The target is a bacterial DNA polymerase beta domain-containing protein.

Target sequence: MATVGIQEQIKEICKKIVNKFHPEKIILFGSYAYGEPNQYSDVDLFVVMPFKGSSLSQVAKIITRTKPDFALDLIVCTPEQLKEKLAIHDRFIQTIVQKGKIAYEAKHD

Starting nanobody, numbered sequentially rather than by an antibody scheme: DVQLVESGGGLVQPGGSLRLSCAASESLYFLGRMAWYRQGPGEQRELVAVIRLFGSTDYADSVKGRFTISRDNAKNMVYLLMSNLRPEDTAVYYCNRKPDAPWGQGTQVTVSS

This is the structural model for those sequences.
């Protein structure tokens, strides 16, 4: 039973992430951004933000604080990690940055 | 790029079992969700099983109850335990995180008497 559509759930989870974690950027990627979603598809979000410790710990914090009730695939990178991946021409990360849909981007003053 | 190396395929009889392995060149904590796909002769590649960072799984209807996906984040390994194999399971099996990520060579599974 879906009283809220998946696009509205994506908007809601992005708002929660922004309010609680203040990321630099959130990019929607995968089938919901540029593919053909089906019943097995996760919502794919790429979050760029500073953090200490492992990516596992940071993903766990985000999941615990936002409590999504849908299948969410969350990848988190620091700005430095993103820069490193792009410098070595990681094709998966390049695809996310080039084809993904920017769901949020912080303004720097 | 991430390197993904599949292994453990082979020839088995119907009803048999195999365990496939996928070794990743980067931490599974960074890679997040992982999946097994397969491609039979003349067919398109299809999703078989998904395992997410914290262990939740999903399976294609054709393999539910027979296949088990698992991961060992410390060893950067993803596994597919296949039981009660059928001739229809004959395919090249691939692990990957998403279809638009680079693919490895895969591992052949052949179920035949």
């Amino acid at each position: 039973m879906a009283t809220v559509g998946i696009q509205e759930q994506i908007k809601e989870i992005c708002k929660k992430i922004v309010n609680k974690f203040h990321p630099e950027k959130i990019i929607l990627f995968g089938s919901y951004a540029y593919g053909e979603p089906n019943q097995y598809s996760d919502v794919d979000l790429f979050v760029v933000m500073p953090f200490k410790g492992s990516s596992l710990s940071q993903v766990a914090k985000i999941i615990t604080r936002t409590k999504p009730d849908f299948a969410l695939d969350l990848i988190v990178c620091t700005p430095e990690q993103l820069k490193e991946k792009l410098a070595i021409h990681d094709r998966f990360i390049q695809t996310i940055v080039q084809k993904g849909k920017i769901a949020y981007e912080a303004k720097h003053d | 790029d991430v390197q993904l190396v599949e292994s453990g395929g082979g020839l088995v009889q119907p009803g048999g079992s195999l365990r496939l392995s996928c070794a990743a060149s980067e931490s599974l904590y960074f890679l997040g969700r992982m999946a097994w796909y397969r491609q039979g002769p003349g067919e398109q590649r299809e999703l078989v099983a998904v395992i997410r960072l914290f262990g939740s799984t999903d399976y294609a209807d054709s393999v539910k109850g027979r296949f088990t996906i698992s991961r060992d984040n410390a060893k950067n390994m993803v596994y597919l335990l296949m039981s009660n194999l059928r001739p229809e399971d004959t395919a090249v099996y691939y692990c990957n995180r998403k279809p638009d990520a680079p693919w490895g060579q895969g591992t052949q599974v052949t179920v035949s008497s």

Every structure and binding outcome here is a computer prediction, not a measurement.

## Design 1: Y29F/L53Y

The Y29F/L53Y variant is predicted to bind worse than the starting nanobody, which remains our template, the best design so far. Binder Y29 in CDR1 rests against target L56, and binder L53 in CDR2 against L56 and V59 of the same target helix. The variant cannot be placed reliably, so we have no new contacts to compare and cannot blame either swap alone.

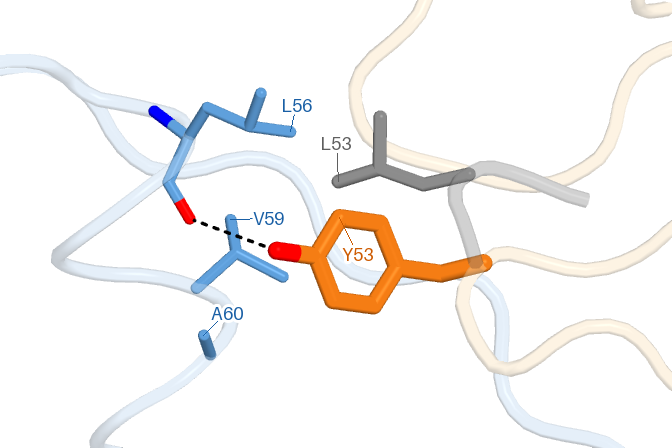
L53Y beside target L56, V59 and A60, with the old side chain gray, the new one orange and target residues blue. The close-ups each come from a single predicted structure, whose polar contacts are dashed; the text counts only contacts that most of the models share.

## Design 2: R33E/F54L

Were the binder to take on R33E/F54L, the expected result would be weaker binding. In CDR1, R33 forms a salt bridge with target D42 and lies against D73, while F54 in CDR2 covers target L56, V59 and A60. No dependable pose emerges. Glutamate may be repelled by the aspartates, but the smaller leucine could also contribute.

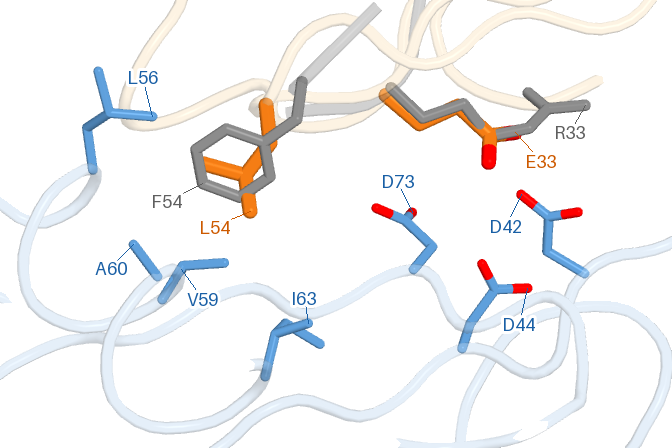
R33E and F54L with target D42, D73, L56, V59 and A60.

## Design 3: F30L/R97F

With F30L/R97F, the modelled complex is likely looser than the template's. F30 in CDR1 contacts target C77 and K85, and R97 in CDR3 leans on target F92. Both replacements are hydrophobic, yet the variant finds no convincing position on the target, leaving the cause unresolved.

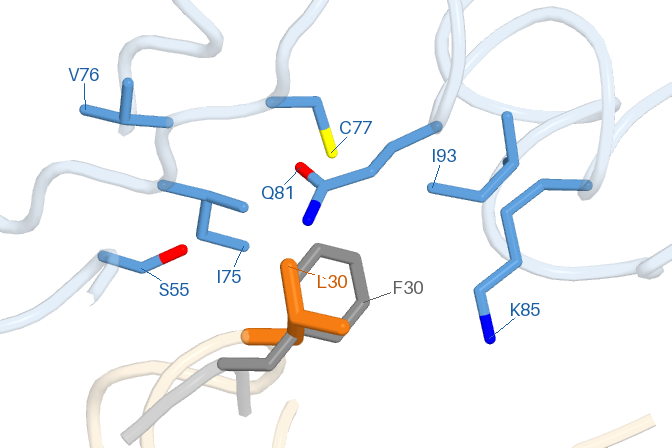
F30L among target I75, C77, K85 and I93.

## Design 4: R52E/K98D

Compared with the template, R52E/K98D is judged worse in predicted binding. R52 in CDR2 forms a salt bridge with target D42, as K98 in CDR3 does with target D44. Both swaps put a negative charge where a positive one faced an aspartate. Repulsion is a reasonable inference, although there is no trustworthy pose to confirm it.

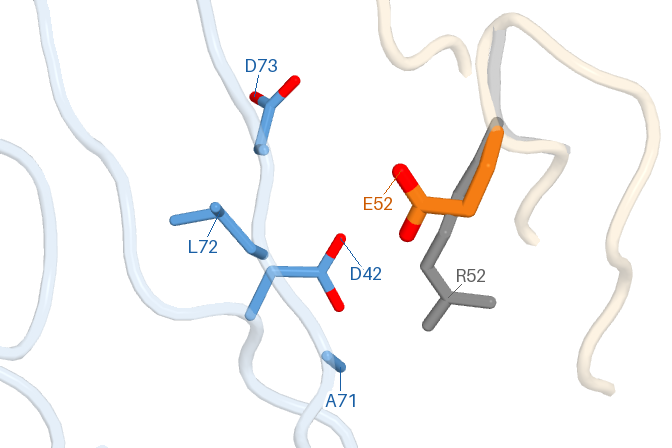
R52E, laid onto the template's pose, with target D42, A71, L72 and D73.

## Design 5: F54M/Y59T

The computed effect of F54M/Y59T, both in CDR2, is roughly flat, so the template stays. Methionine only grazes target L56 and A60, where phenylalanine made fuller contact, and binder position 59 brushes target Y40 with either side chain. Neither aromatic ring appears essential.

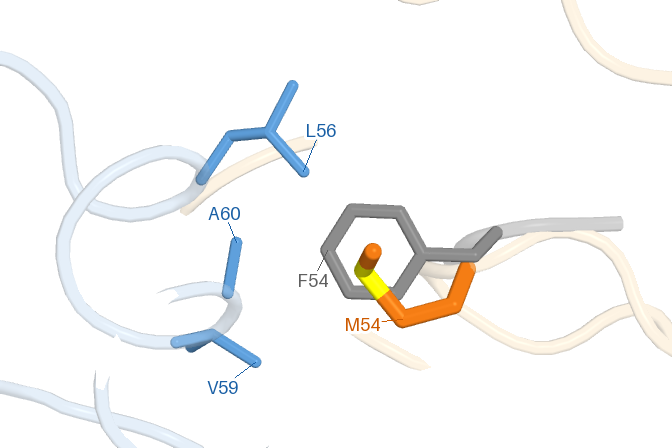
F54M beside target L56, V59 and A60.

## Design 6: R33L

The R33L variant probably binds worse, according to the prediction. Leucine cannot reproduce the arginine's salt bridge to target D42, and the binder's placement becomes uncertain. This isolated swap suggests that a hydrophobic side chain poorly suits the acidic surface around target D42 and D73.

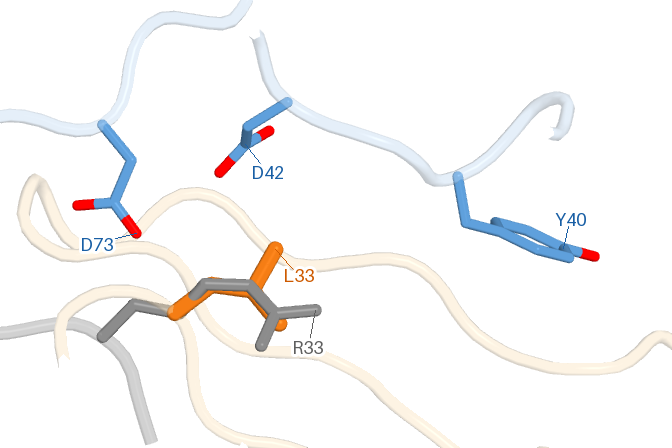
R33L with target Y40, D42 and D73.

## Design 7: D58K/K98H

Adopting D58K/K98H is predicted to improve binding, and this variant becomes the template. In CDR2, D58 had no steady contact, whereas lysine just reaches target Y40. In CDR3, histidine trades the salt bridge to target D44 for a hydrogen bond and settles against target F29 and F92. Binder D100 also gains packing against target Y34, F92 and T95.

Histidine's polar ring plausibly suits a site that mixes acidic and aromatic residues, while D58K may ease the approach to an acidic face. We cannot divide the credit between them.

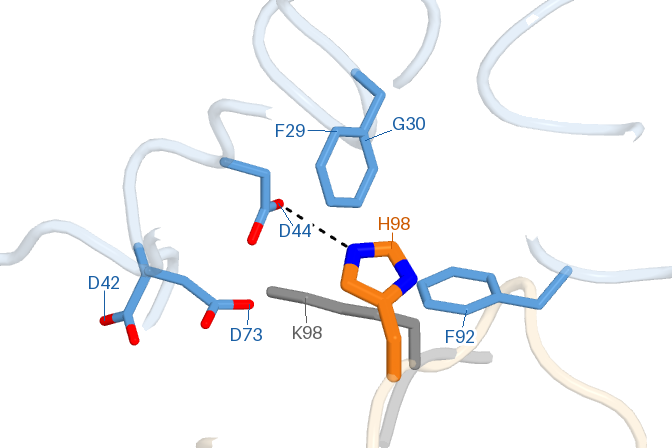
K98H among target F29, D44 and F92.

## Design 8: L53I

The complex bearing L53I is predicted to be about as tight as the template's, and the swap is not kept. Isoleucine holds the contact with target L56 but gives up V59. A hydrophobic side chain of this size seems sufficient, whichever way it branches.

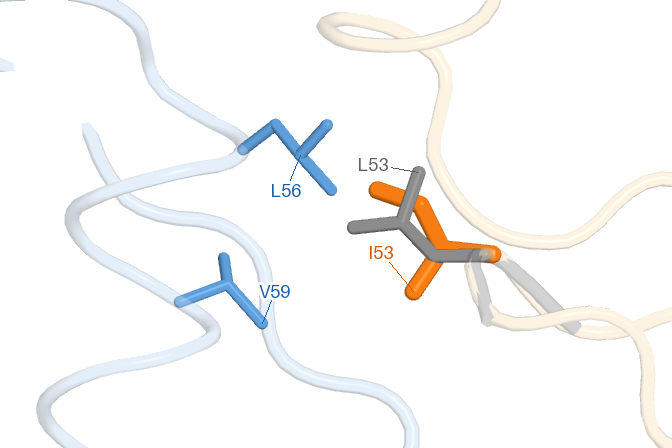
L53I beside target L56 and V59.

## Design 9: Y29F

Assessed alone against the template, Y29F gives better predicted binding and is carried forward. The pose shifts: tyrosine lay against target L56, but phenylalanine nestles among target K85, F92 and I93. Binder L31 now meets target S55 and L56, and binder R33 gains a backbone hydrogen bond to target D73, while binder F54 leaves target L56 and V59.

Removing the hydroxyl may let the ring enter a more hydrophobic site. This casts suspicion on L53Y in design 1, though the template there was different.

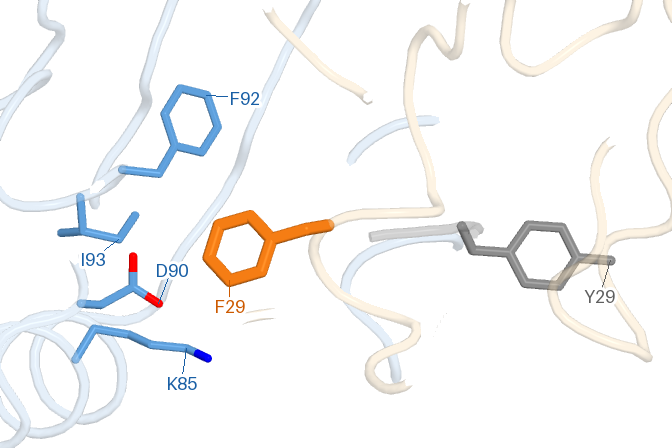
Y29F, with the old binder laid onto the new pose, near target K85, D90, F92 and I93.

## Design 10: R33Y/R97S

For R33Y/R97S, the computed effect on binding is strongly negative. Tyrosine still lies against target D42 and D73, but without the salt bridge or backbone hydrogen bond. Serine loses the arginine's contact with target I75 and only skims D73. Binder D1 also loses its bonds to target R91. New contacts form at target L56 and A60, but apparently cannot offset removing positive charge from this acidic region.

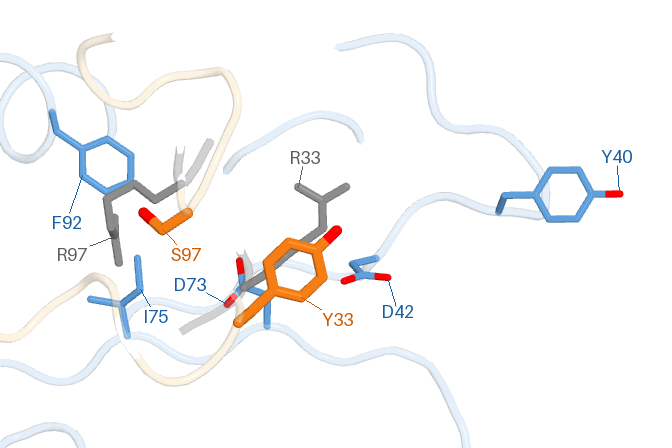
R33Y and R97S with target D42, D73, I75 and F92.

## Design 11: E26D/D100V

The E26D/D100V variant is expected to bind worse. In CDR1, the shorter aspartate keeps the salt bridge to target K85 but sits near the like-charged target D90. In CDR3, valine gives up a hydrogen bond to target Y34 and packing on Y34, F92 and T95, retaining only a light touch on Y34. The salt bridge from binder R33 to target D42 also disappears. Either swap could be responsible.

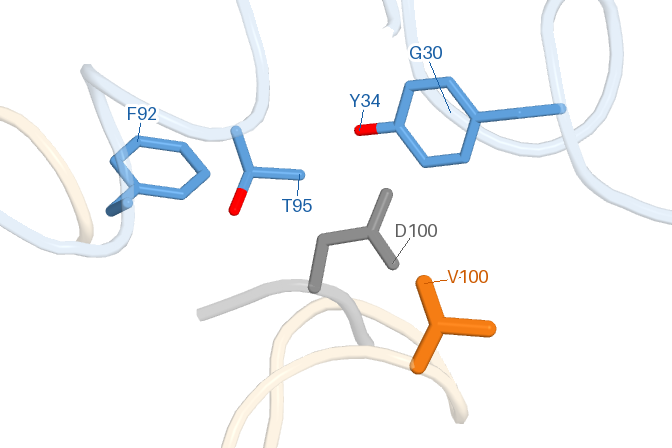
D100V near target Y34, F92 and T95.

## Design 12: R52W

Introducing R52W would bring a large loss of predicted binding. The salt bridge to target D42 gives way to glancing contacts with D42, A71 and L72. A big neutral ring seems unable to recover through packing what arginine supplies.

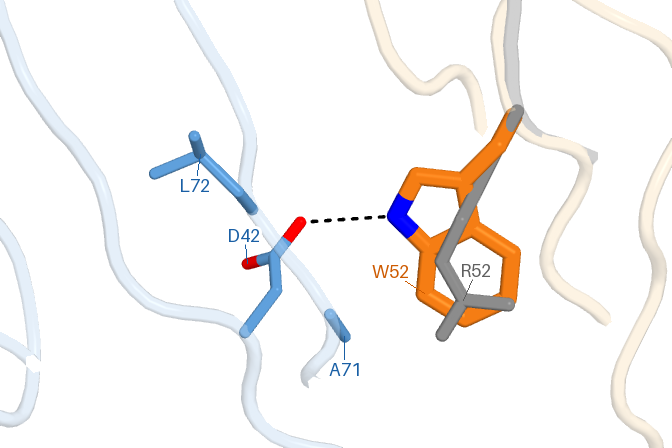
R52W beside target D42, A71 and L72.

## Design 13: L53S

With L53S, the modelled complex is likely far looser. Leucine lay against target L56 and V59, whereas serine scarcely reaches L56. The pose shifts, and binder R33 loses its packing on target D42 and its backbone hydrogen bond to D73. Since isoleucine is tolerated, we infer that hydrophobic bulk here helps seat the binder.

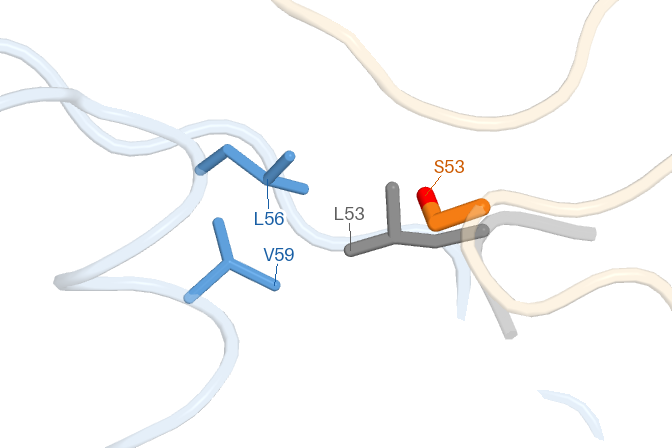
L53S beside target L56 and V59.

## Design 14: R33L

Tried again on the current template, R33L is judged far worse in predicted binding. Leucine retains contact with target D42 and the backbone hydrogen bond to D73, but loses the salt bridge and the packing on D73. Binder R97 gains a salt bridge to target D44, apparently without compensating. As in design 6, the missing charge is a likely cause.

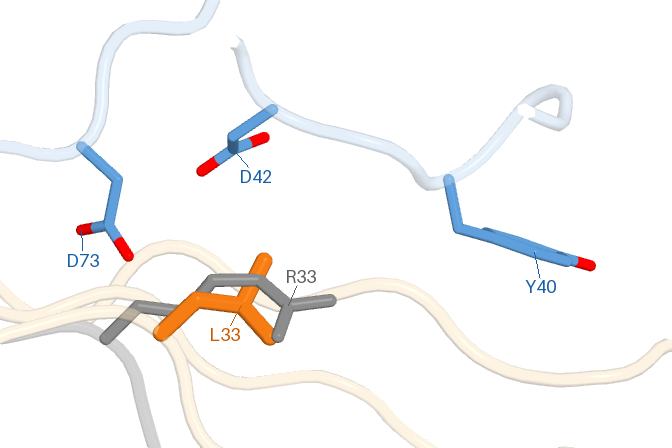
R33L with target Y40, D42 and D73.

## Design 15: L28Y

The computed outcome of L28Y in CDR1 is positive for binding, giving us a new template. Leucine only brushed target S55, V76, C77 and K85. Tyrosine fits against target I75, K85, D90, F92 and I93, and hydrogen bonds to D90, while binder P102 gains contact with target F92. The ring probably fills underused hydrophobic space, with its hydroxyl finding a polar partner at the edge.

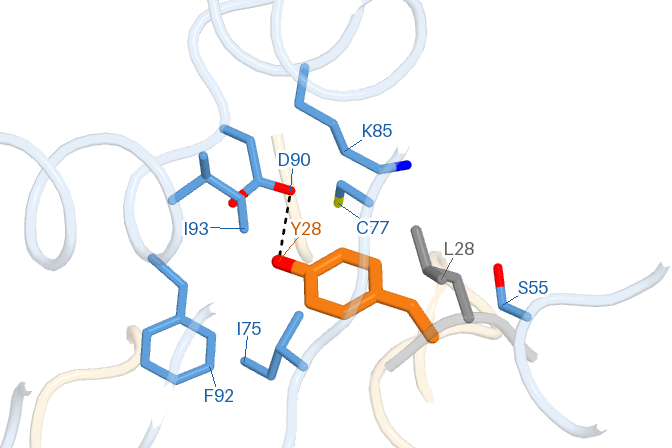
L28Y among target I75, K85, D90, F92 and I93.

## Design 16: R52K

The R52K variant is predicted to bind far worse. Lysine keeps the salt bridge to target D42, so the local contact does not explain the drop. Elsewhere, binder D1 and E26 lose their salt bridges to target R91 and K85, respectively. Arginine's reach and broad guanidinium group may help hold the whole binder in register.

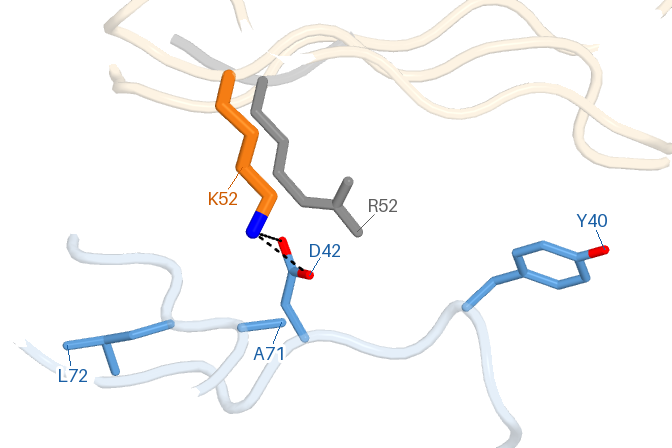
R52K with target Y40, D42, A71 and L72.

## Design 17: A101F

Were CDR3 to take on A101F, predicted binding would fall sharply. Both side chains contact target F92, so the ring adds no new partner. Meanwhile, binder E26 loses its salt bridge to target K85, binder Y28 its contact with target I93, and binder R33 its hydrogen bond to the backbone of target Y40. The extra bulk may pry these contacts apart.

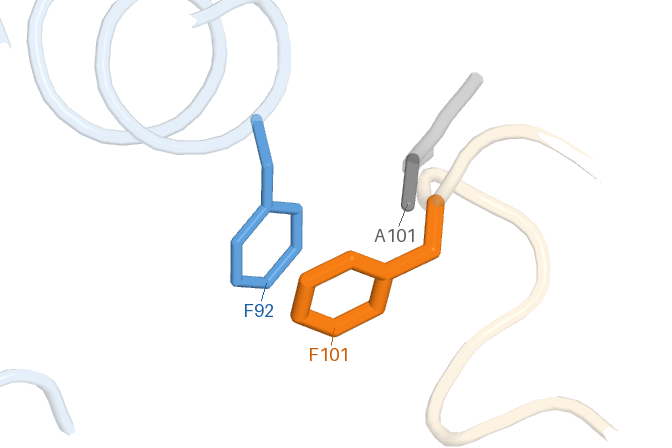
A101F beside target F92.

## What this target wants

The best binder is design 15, which carries L28Y/Y29F/D58K/K98H. It is predicted to bind far better than the start, with a confidently modelled interface.

Final sequence: DVQLVESGGGLVQPGGSLRLSCAASESYFFLGRMAWYRQGPGEQRELVAVIRLFGSTKYADSVKGRFTISRDNAKNMVYLLMSNLRPEDTAVYYCNRHPDAPWGQGTQVTVSS

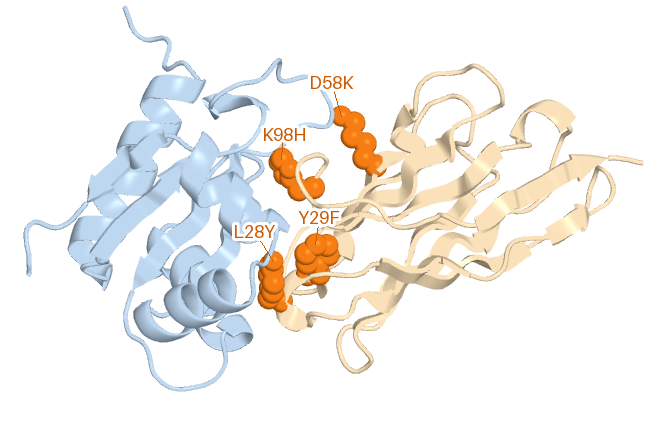
The final complex, with the target pale blue, the binder pale orange and side chains changed from the start as orange spheres.

At the target's acidic patch, the predictions favor arginine at binder positions 33 and 52, both paired with target D42. Binder R97 pairs with target D73, and binder H98 links target D44 to the target's aromatic F29 and F92. Neither position is tested alone, and H98 shares its credit with binder K58, which finally contacts target Q39 and Y40.

Around target F92, they favor aromatic side chains in CDR1: tyrosine at 28, where it can hydrogen bond to target D90, and phenylalanine at 29. Against target L56, they favor leucine or isoleucine at binder position 53, while position 54 appears to tolerate methionine. Binder D1, E26 and D100 supply polar links to target R91, K85 and Y34, respectively.

The predictions argue against leucine at binder position 33, tryptophan or even lysine at 52, a small polar serine at 53, and a bulky ring in place of the alanine at 101.